# Minibinder design against an Actinomycetes 3'-5' exonuclease domain-containing protein

Target sequence: MYADFLKSGRLAWDIETNGLDPRDSRIGTCQIYAPDVGVFIVTHVADAVPPVLARLLAEKRVLKVFHHAPFDLSFMACAWGVEPSNVACTKIAAKLINPTAPADQFSLKYLMARHFRLKLDKSVRFTDWLADSLSESQLEYAAGDVIRLLDLYDLLLADLDQLGLTDLYDRCVEFLPSHVQLLLRGCPDPYKY

Starting binder: RRRRLRRIYLRVPLRDDDDDDDDDDFGFVPVDVSDDDFDSLTPLSLGRRYTRAEVRELLRAAR

Computed backbone of the complex, before any changes:
């Protein structure tokens, strides 16, 4: 499996949790899509670090694409103690492209509907992701968030390039490991007056 | 001694036993693996097809 990630060179990654704060909440699942691998959902990822996923998160040769990377990376930093390498964020890209848009237009649901006319079902969002067995509805929901994420990222990269924002975007995502440390320290914006 | 197992769900293509034209030609197969065996899992995007009934029975049995 790890060799297939290296051949792909990129993958989509998402998590489900039992809360919003990585310091008092836990990862329930990790969802990954990579070309030629498909979609898989890994459970029990907080109490027992999955060595393949922890190594993958730090892997410089594989791009990990998230929607709202600060959230996912903060949970993995707390649970696994691993510094990420070679990460991307579709939400950061969307914000740079249209910074005055209403906040709901940066959601994965909105972007998937706008770019692919896909309707993401959010009916199971607030269910038990630490359960020993997941329902079929939970599995469909979790898979749905990663299947088209690489396609979304390619569209957003083209928009960034057309707007001359690629270098700014690259610097923003390069900062993500440091931004996670700021979040965990309770200092999310050290530039604020 | 007993190895810790981790449940992984693999999204697999479904074999169409019925003529229903739905866009959901995929199901989820549960696999309980050790961390040592996780890396040796074969990519299922090109794997065998399952019927919907087979996948639902696998999920039911895994509960």
């Amino acid at each position: 499996m790890y060799a297939d990630f290296l051949k792909s060179g990129r993958l989509a990654w998402d998590i489900e949790t039992n809360g919003l704060d990585p310091r008092d909440s836990r990862i329930g699942t990790c969802q990954i899509y990579a070309p030629d691998v498909g979609v898989f959902i890994v459970t029990h990822v907080a109490d027992a670090v999955p060595p393949v996923l922890a190594r993958l998160l730090a892997e410089k040769r594989v791009l990990k694409v998230f929607h709202h990377a600060p959230f996912d990376l903060s949970f993995m930093a707390c649970a696994w103690g691993v510094e990420p390498s070679n990460v991307a964020c579709t939400k950061i890209a969307a914000k740079l492209i249209n910074p005055t848009a209403p906040a709901d237009q940066f959601s994965l649901k909105y972007l998937m509907a706008r770019h692919f006319r896909l309707k993401l079902d959010k009916s199971v969002r607030f269910t038990d992701w630490l359960a020993d067995s997941l329902s079929e509805s939970q599995l469909e929901y979790a898979a749905g968030d990663v299947i088209r994420l690489l396609d979304l990222y390619d569209l957003l990269l083209a928009d960034l390039d057309q707007l001359g924002l690629t270098d700014l975007y690259d610097r923003c995502v390069e900062f993500l490991p440091s931004h996670v440390q700021l979040l965990l320290r309770g200092c999310p914006d050290p530039y604020k007056y | 001694r007993r190895r810790r197992l981790r449940r992984i769900y693999l999204r697999v293509p479904l074999r169409d036993d019925d003529d229903d034209d739905d866009d959901d030609d995929f199901g989820f197969v549960p696999v309980d693996v050790s961390d040592d065996d996780f890396d040796s899992l074969t990519p299922l995007s090109l794997g065998r097809r399952y019927t919907r009934a087979e996948v639902r029975e696998l999920l039911r049995a895994a509960r």

All structures were computed, and effects on binding were inferred from those models rather than measured.

Step 1. The starting binder, as the first baseline, received Arg6Trp and Ser40Arg. Arg6, on its first strand, had rested against target Val42, Ala48 and Pro50 and hydrogen-bonded to the backbone of His44 and Ala48. Ser40, in its first helix, had no stable contact. From what the model said, the pair likely had little effect on binding, and it was not kept. Trp6 lay against target Val45, Ala48, Val49 and Pro50 without those hydrogen bonds, while Arg40 only grazed Met1. Added nonpolar contact may have offset the lost polar bonds.

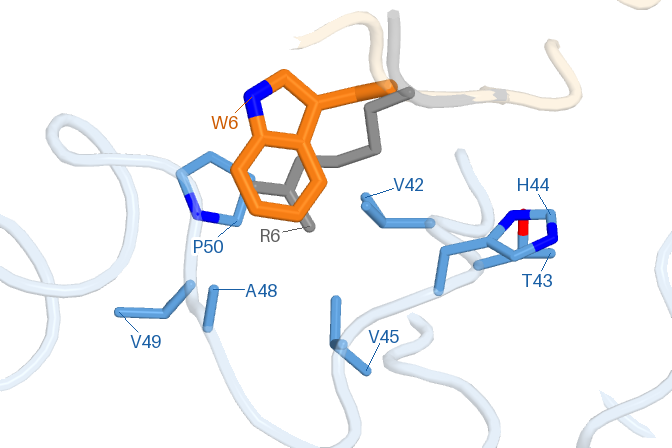
Arg6Trp near target Val42, His44, Ala48 and Pro50, with the old side chain in gray, the new one in orange and target residues in blue. In every panel, a dashed line is a polar contact in that particular model; the text goes by what most predictions agree on, which may be fewer bonds.

Step 2. Asp24Ala and Leu46Pro altered binder loop residues that had no lasting contact with the target. Carrying both, the binder was predicted to attach more firmly, and it became the baseline. Neither new residue engaged the target, but binder Leu44 settled against target Asp36, Val37 and Gly38. Proline restricts the backbone and may have steadied that loop, although the two changes were not tested separately.

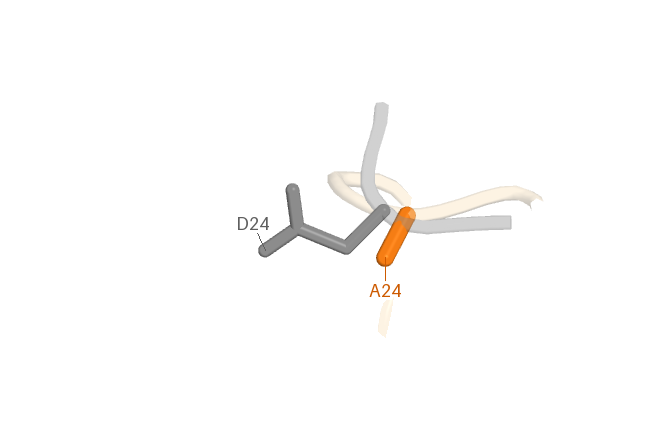
Asp24Ala, with no target residue near enough to show.

Step 3. Arg6Trp was paired with Asp39Glu. Binder Arg6 had touched target Val42 and Pro50 and bonded to the His44 and Ala48 backbone. Binder Asp39, in the first helix, had bonded to the backbone of target Met1 and Tyr2. In this model, the changes appeared to leave the binder worse at binding, and they were dropped. Trp6 spread along the target's His44–Pro50 loop without the hydrogen bonds. Glu39 kept a backbone-to-backbone bond with target Met1 and formed a salt bridge with Arg55, which apparently did not make up for the bonds given up.

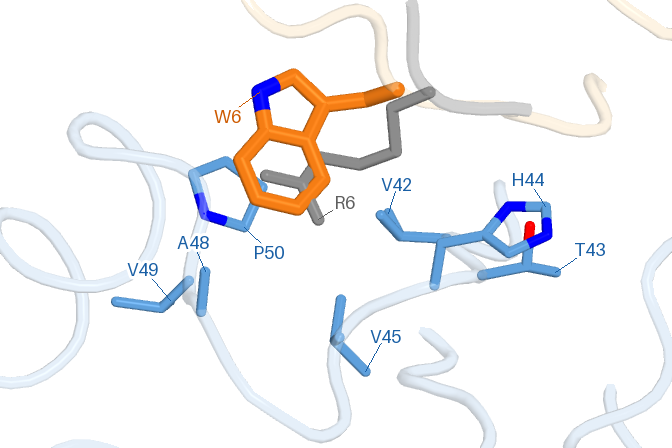
Arg6Trp beside target His44, Val45, Ala48, Val49 and Pro50.

Step 4. Phe28Ile and Phe38Ala replaced two aromatic residues of the binder. Phe28, on the second strand, had lain against target Ile41, Leu139, Glu140 and Ala143. Phe38, in the first helix, had contacted target Met1, Phe40, Val42 and Val52. The variant's predicted grip on the target tightened, and it became the baseline. Ile28 retained only Leu139, Ala38 just brushed Met1, and binder Arg56 lost its salt bridge with target Glu136. However, the binder's first strand gained contacts: Arg6 bonded to the target's Thr43 backbone, Tyr9 packed against Ile41, and Leu10 against Phe40. Removing bulk may have let this strand seat better.

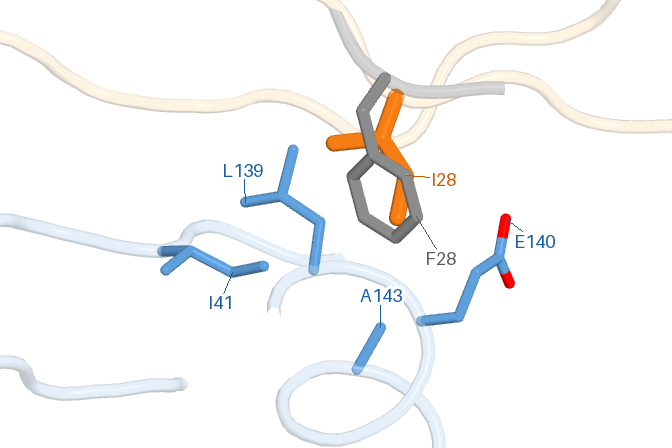
Phe28Ile facing target Ile41, Leu139, Glu140 and Ala143.

Step 5. Arg6Trp and Asp39Glu were applied to the new baseline. Here binder Arg6 had bonded to the backbone of target Thr43, His44 and Ala48, and binder Asp39 to that of Met1 and Tyr2. With these changes the binder was predicted to bind far less readily, and they were discarded. Trp6 made only packing contacts, Glu39 again reached target Arg55, and binder Leu44 left target Asp36 and Gly38. The larger penalty than in step 3 may mean that this baseline relied more on Arg6.

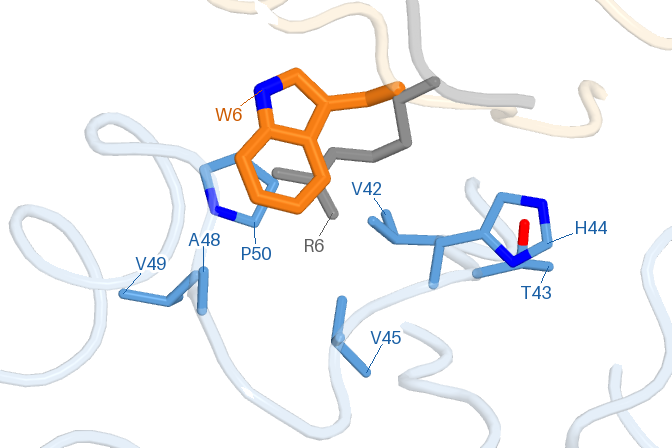
Arg6Trp next to target Thr43, His44, Ala48, Val49 and Pro50.

Step 6. Arg6Trp was combined with Ala38Phe. Binder Arg6 had been bonded to the target's Thr43, His44 and Ala48 backbone, while Ala38 had only skimmed Met1. According to the model, the pair likely diminished binding greatly, so the baseline stayed. Trp6 lost those bonds. Phe38 covered a broad nonpolar patch including target Phe40, Val42 and Val52, but binder Arg11 lost its backbone pairing with target Val39. The ring may have filled the patch at the expense of the binder's overall fit.

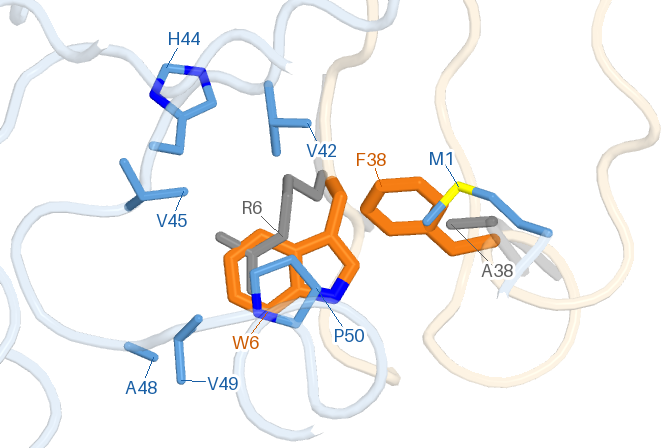
Arg6Trp and Ala38Phe among target Met1, Val42, His44, Ala48 and Pro50.

Step 7. Arg6Trp came with Ile28Phe. Binder Arg6 had held the backbone of target Thr43, His44 and Ala48, and Ile28 had touched Leu139. The variant was expected to attach much less firmly and was set aside. This time Trp6 kept bonds to His44 and Ala48, so lost hydrogen bonds at this position are an incomplete explanation. Phe28 regained its original contacts, while binder Tyr9 stopped packing against target Ile41 and binder Leu10 against Phe40. This suggested that the ring competed with the first strand for room.

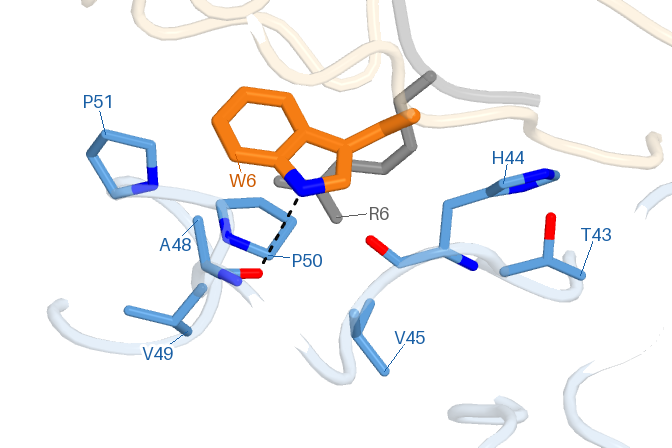
Arg6Trp along target Thr43, His44, Val45, Ala48, Pro50 and Pro51.

Step 8. Ala38Phe and Asp39Glu changed neighbors in the binder's first helix. Ala38 had grazed target Met1, and Asp39 had bonded to Met1 and Tyr2 and touched Val52. In this model, the pair appeared to leave the binder much worse at binding, and it was not adopted. Phe38 filled the nonpolar patch and Glu39 paired with target Arg55. Meanwhile, binder Arg11 lost its bond to target Val39, and binder Pro43 its contact with Phe40. The two larger side chains may have shifted the binder.

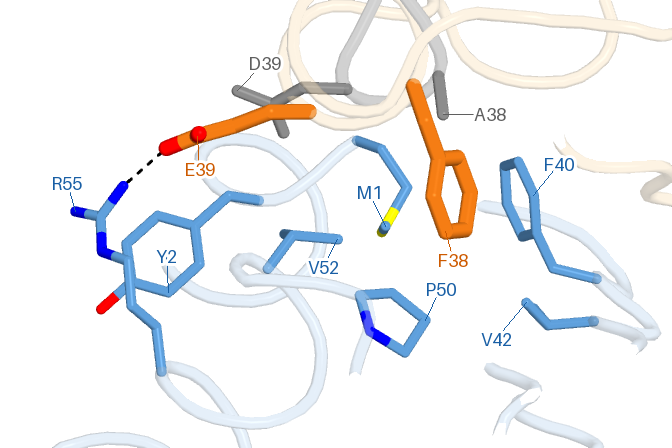
Ala38Phe and Asp39Glu near target Met1, Tyr2, Phe40, Val52 and Arg55.

Step 9. The changes were Arg4His and Leu10Phe. Binder Arg4, in a loop, had only brushed target Ala48, and Leu10, on the first strand, had rested on Phe40. The predicted grip loosened sharply, and the baseline was retained. The model could not place the variant reliably, so no new contacts could be read. Crowding between Phe10 and target Phe40 is one possible cause.

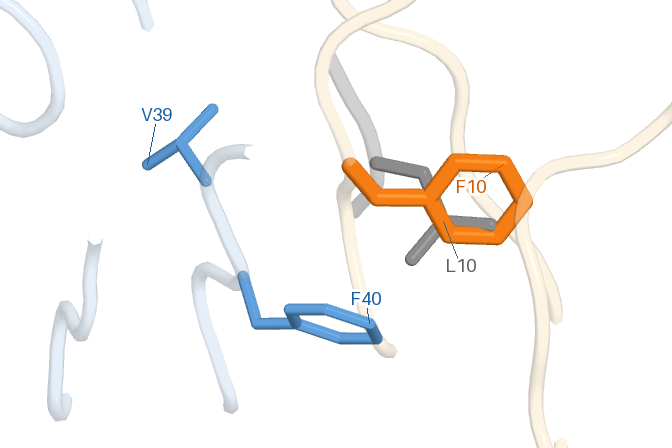
Leu10Phe beside target Val39 and Phe40.

Step 10. Arg6Tyr was paired with Ile28Phe. Binder Arg6 had bonded to the target's Thr43, His44 and Ala48 backbone and touched Pro50, and Ile28 had contacted Leu139. The modelled binder bound far less readily and was not carried forward. Tyr6 kept only the Pro50 contact. As in step 7, Phe28 returned to target Ile41 while binder Tyr9 and Leu10 lost packing against Ile41 and Phe40, again suggesting crowding.

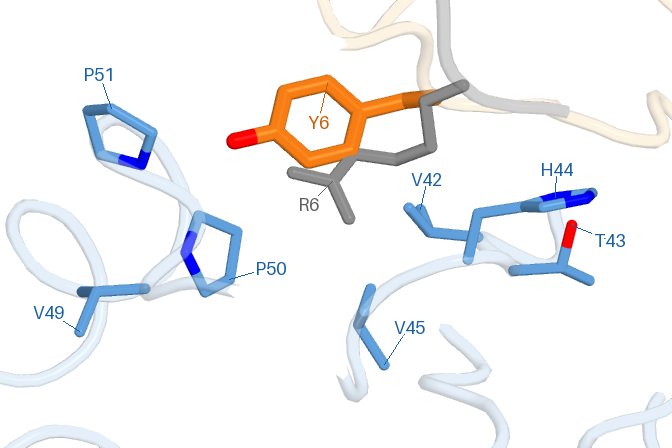
Arg6Tyr near target Thr43, His44, Val45 and Pro50.

Step 11. Ala38Phe was combined with Pro43Arg. Binder Ala38 had made slight contact with target Met1, and Pro43, in a loop, had sat against Phe40. From what the model said, binding was likely much diminished, and both changes were dropped. Phe38 packed against target Phe40, Val42 and Val52, but Arg43 found no stable partner. Binder Leu10 also left Phe40, and Asp39 lost bonds to the Met1 and Tyr2 backbone. A flexible, charged side chain was probably a poor substitute for proline against an aromatic ring.

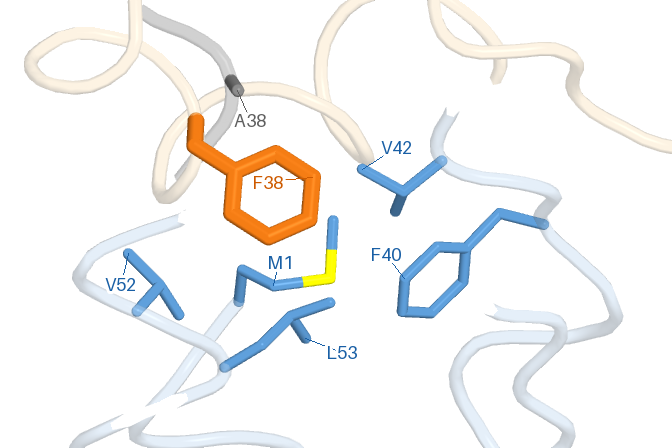
Ala38Phe facing target Met1, Phe40, Val42, Val52 and Leu53.

Step 12. Ala38Phe was next paired with Pro43Val, at the same binder positions that had grazed target Met1 and rested on Phe40. This binder was predicted to attach much less firmly, and the baseline stood. Phe38 again made broad contact, yet Val43 and binder Leu10 both failed to hold target Phe40. Since valine is nonpolar too, proline's shape may have mattered, though Phe38 could also have displaced the loop.

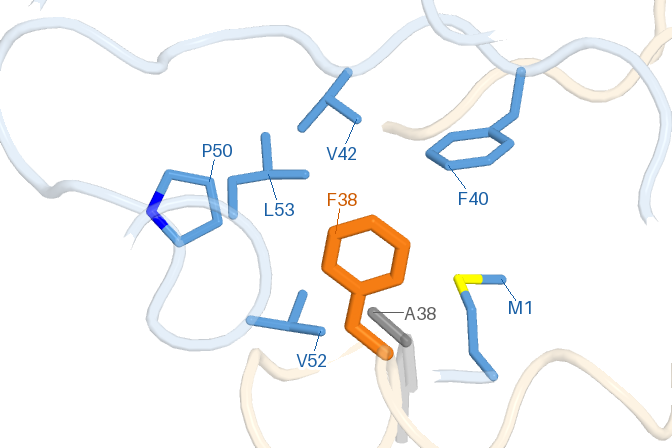
Ala38Phe among target Met1, Phe40, Val42, Pro50, Val52 and Leu53.

Step 13. Tyr9Trp and Leu41Tyr enlarged two binder side chains. Tyr9 had paired backbones with target Ile41, packed against Ile41, Thr43, Leu134 and Leu139, and bonded to the Leu134 backbone. Leu41, in a loop, had lightly touched target Met1, Asp4 and Phe40. The changes appeared to leave the modelled binder far worse at binding and were discarded. No dependable pose emerged. Tryptophan is bulkier and lacks tyrosine's hydroxyl, so it may not have fitted the site.

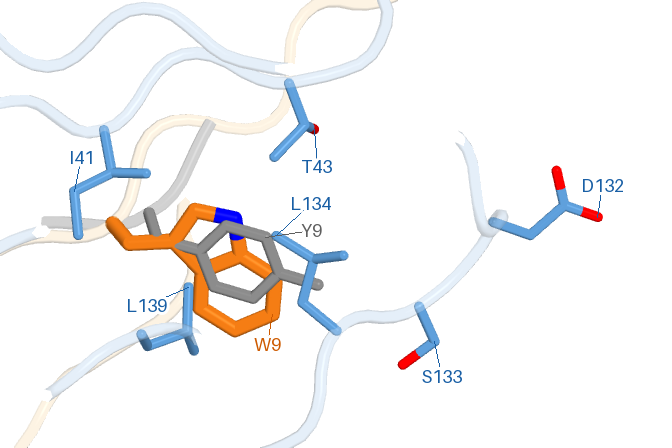
Tyr9Trp near target Ile41, Thr43, Leu134 and Leu139.

Step 14. The changes were Phe26Gly and Pro43Leu. Binder Phe26, on the second strand, had no persistent target contact, while Pro43 had lain on target Phe40. The computed grip loosened greatly, and the variant was not kept. Its position on the target was uncertain. Glycine may have destabilized the binder's strand, or losing proline may have freed the loop.

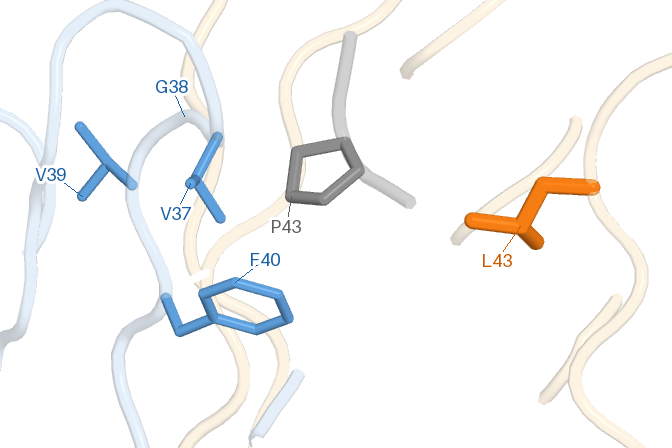
Pro43Leu, overlaid on the baseline's pose, beside target Val37, Gly38, Val39 and Phe40.

Step 15. Leu44Ile was paired with Leu59Lys. Binder Leu44 had covered target Asp36, Val37 and Gly38, and Leu59, in the second helix, had packed against Glu136 and Leu139. The binder was now predicted to bind much less readily, so the baseline remained. Ile44 lost Asp36. Lys59 exchanged its packing for a salt bridge with Glu136, and binder Ala62 lost its bond to target Ser133. An exposed charge pair was probably worth less than the packing given up.

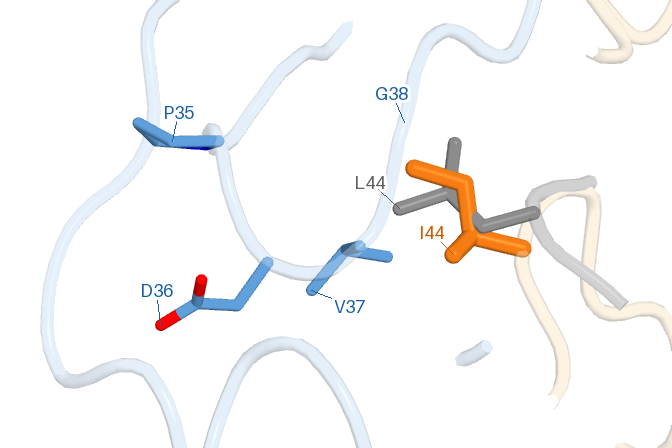
Leu44Ile against target Pro35, Asp36, Val37 and Gly38.

Step 16. Arg4Gly came with Ile28Arg. Binder Arg4 had skimmed target Ala48, and Ile28 had rested against Leu139. According to the model, the pair likely weakened binding severely, and it was dropped. The complex could not be predicted with confidence. Arg28 may have brought too much length and charge to a largely nonpolar site, despite target Glu140 nearby.

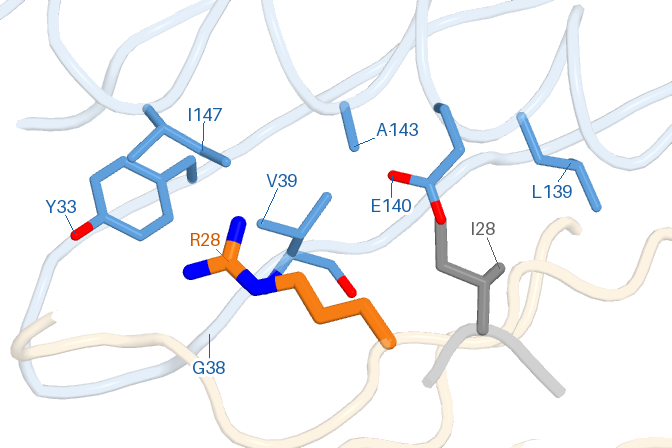
Ile28Arg, superimposed on the baseline's pose, near target Val39, Leu139, Glu140, Ala143 and Ile147.

Step 17. Arg7Thr and Tyr9Asn both changed the binder's first strand. Arg7 had paired backbones with target Thr43 and bonded to Ser133, while Tyr9 had occupied the site lined by Ile41, Thr43, Leu134 and Leu139. Carrying both, the binder was expected to attach far less firmly, and it was not adopted. There was no reliable pose to inspect. The shorter side chains probably could not reach target Ser133 or fill the tyrosine site.

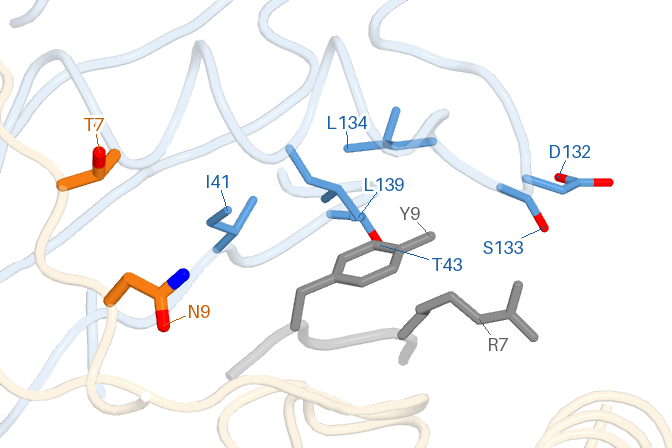
Arg7Thr and Tyr9Asn, placed on the baseline's pose, near target Ile41, Thr43, Ser133, Leu134 and Leu139.

Step 18. Tyr9Thr was combined with Arg11Lys. Binder Tyr9 had sat between the target's Ile41–Thr43 strand and Leu134 and Leu139. Binder Arg11 had paired backbones with target Val39 and packed against Val39 and Ile147. In this model, the variant appeared much worse at binding, and the baseline was kept. It could not be positioned with confidence. Lysine is the more conservative replacement, so losing the tyrosine ring seemed the likelier cause.

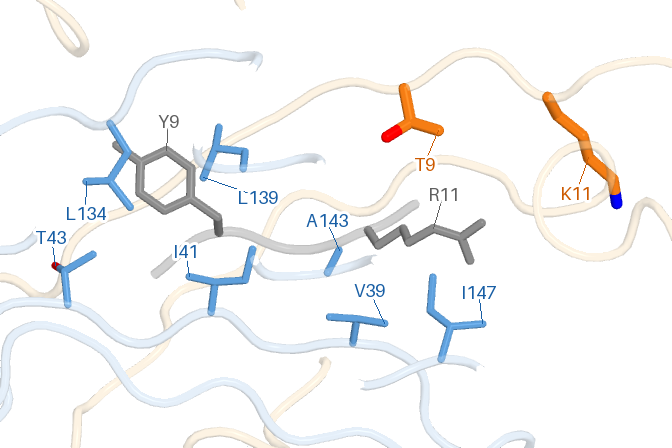
Tyr9Thr and Arg11Lys, overlaid on the baseline's pose, near target Val39, Ile41, Thr43, Leu134, Leu139 and Ile147.

The best design overall came from step 4 and carried Asp24Ala, Phe28Ile, Phe38Ala and Leu46Pro. It had a confidently modelled interface and was predicted to bind better than the starting binder.

Final binder: RRRRLRRIYLRVPLRDDDDDDDDADFGIVPVDVSDDDADSLTPLSPGRRYTRAEVRELLRAAR

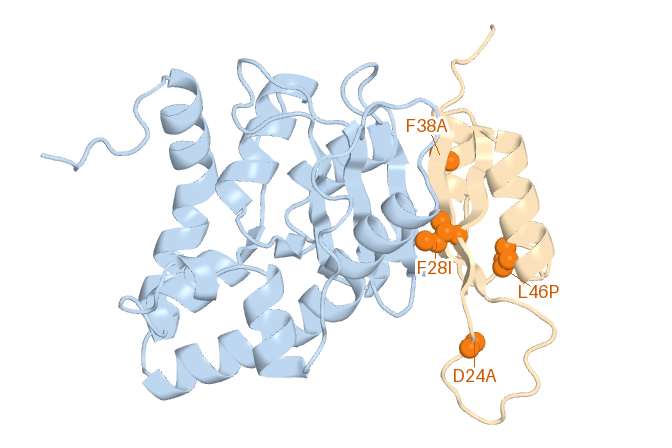
The final complex, with the target in pale blue, the binder in pale orange and side chains that differ from the start as orange spheres.

Every step changed two residues, so preferences at single positions remain inferences. The predictions favored a binder strand paired with the target's Val39–Thr43 strand through the backbones of binder Arg7, Tyr9 and Arg11. Along it, they favored arginine at 6 for bonding to the target's Thr43, His44 and Ala48 backbone, tyrosine at 9 for packing and bonding at Leu134, and leucine at 10 against Phe40.

Around that strand, the predictions favored modest nonpolar side chains on the binder: Ile28 and Leu59 at target Leu139, a small Ala38, Pro43 on target Phe40, and Leu44 over Asp36–Gly38. Short, acidic Asp39 on the binder suited the backbone at the target's N-terminus.

The predictions argued against replacing binder Tyr9 or Pro43, restoring phenylalanine at 28 or 38, and putting an aromatic residue at 6, which was neutral at best. Variants that gained salt bridges to target Arg55 or Glu136 also fared worse. Extra contact from a large side chain was disfavored where it came at the expense of the paired strand.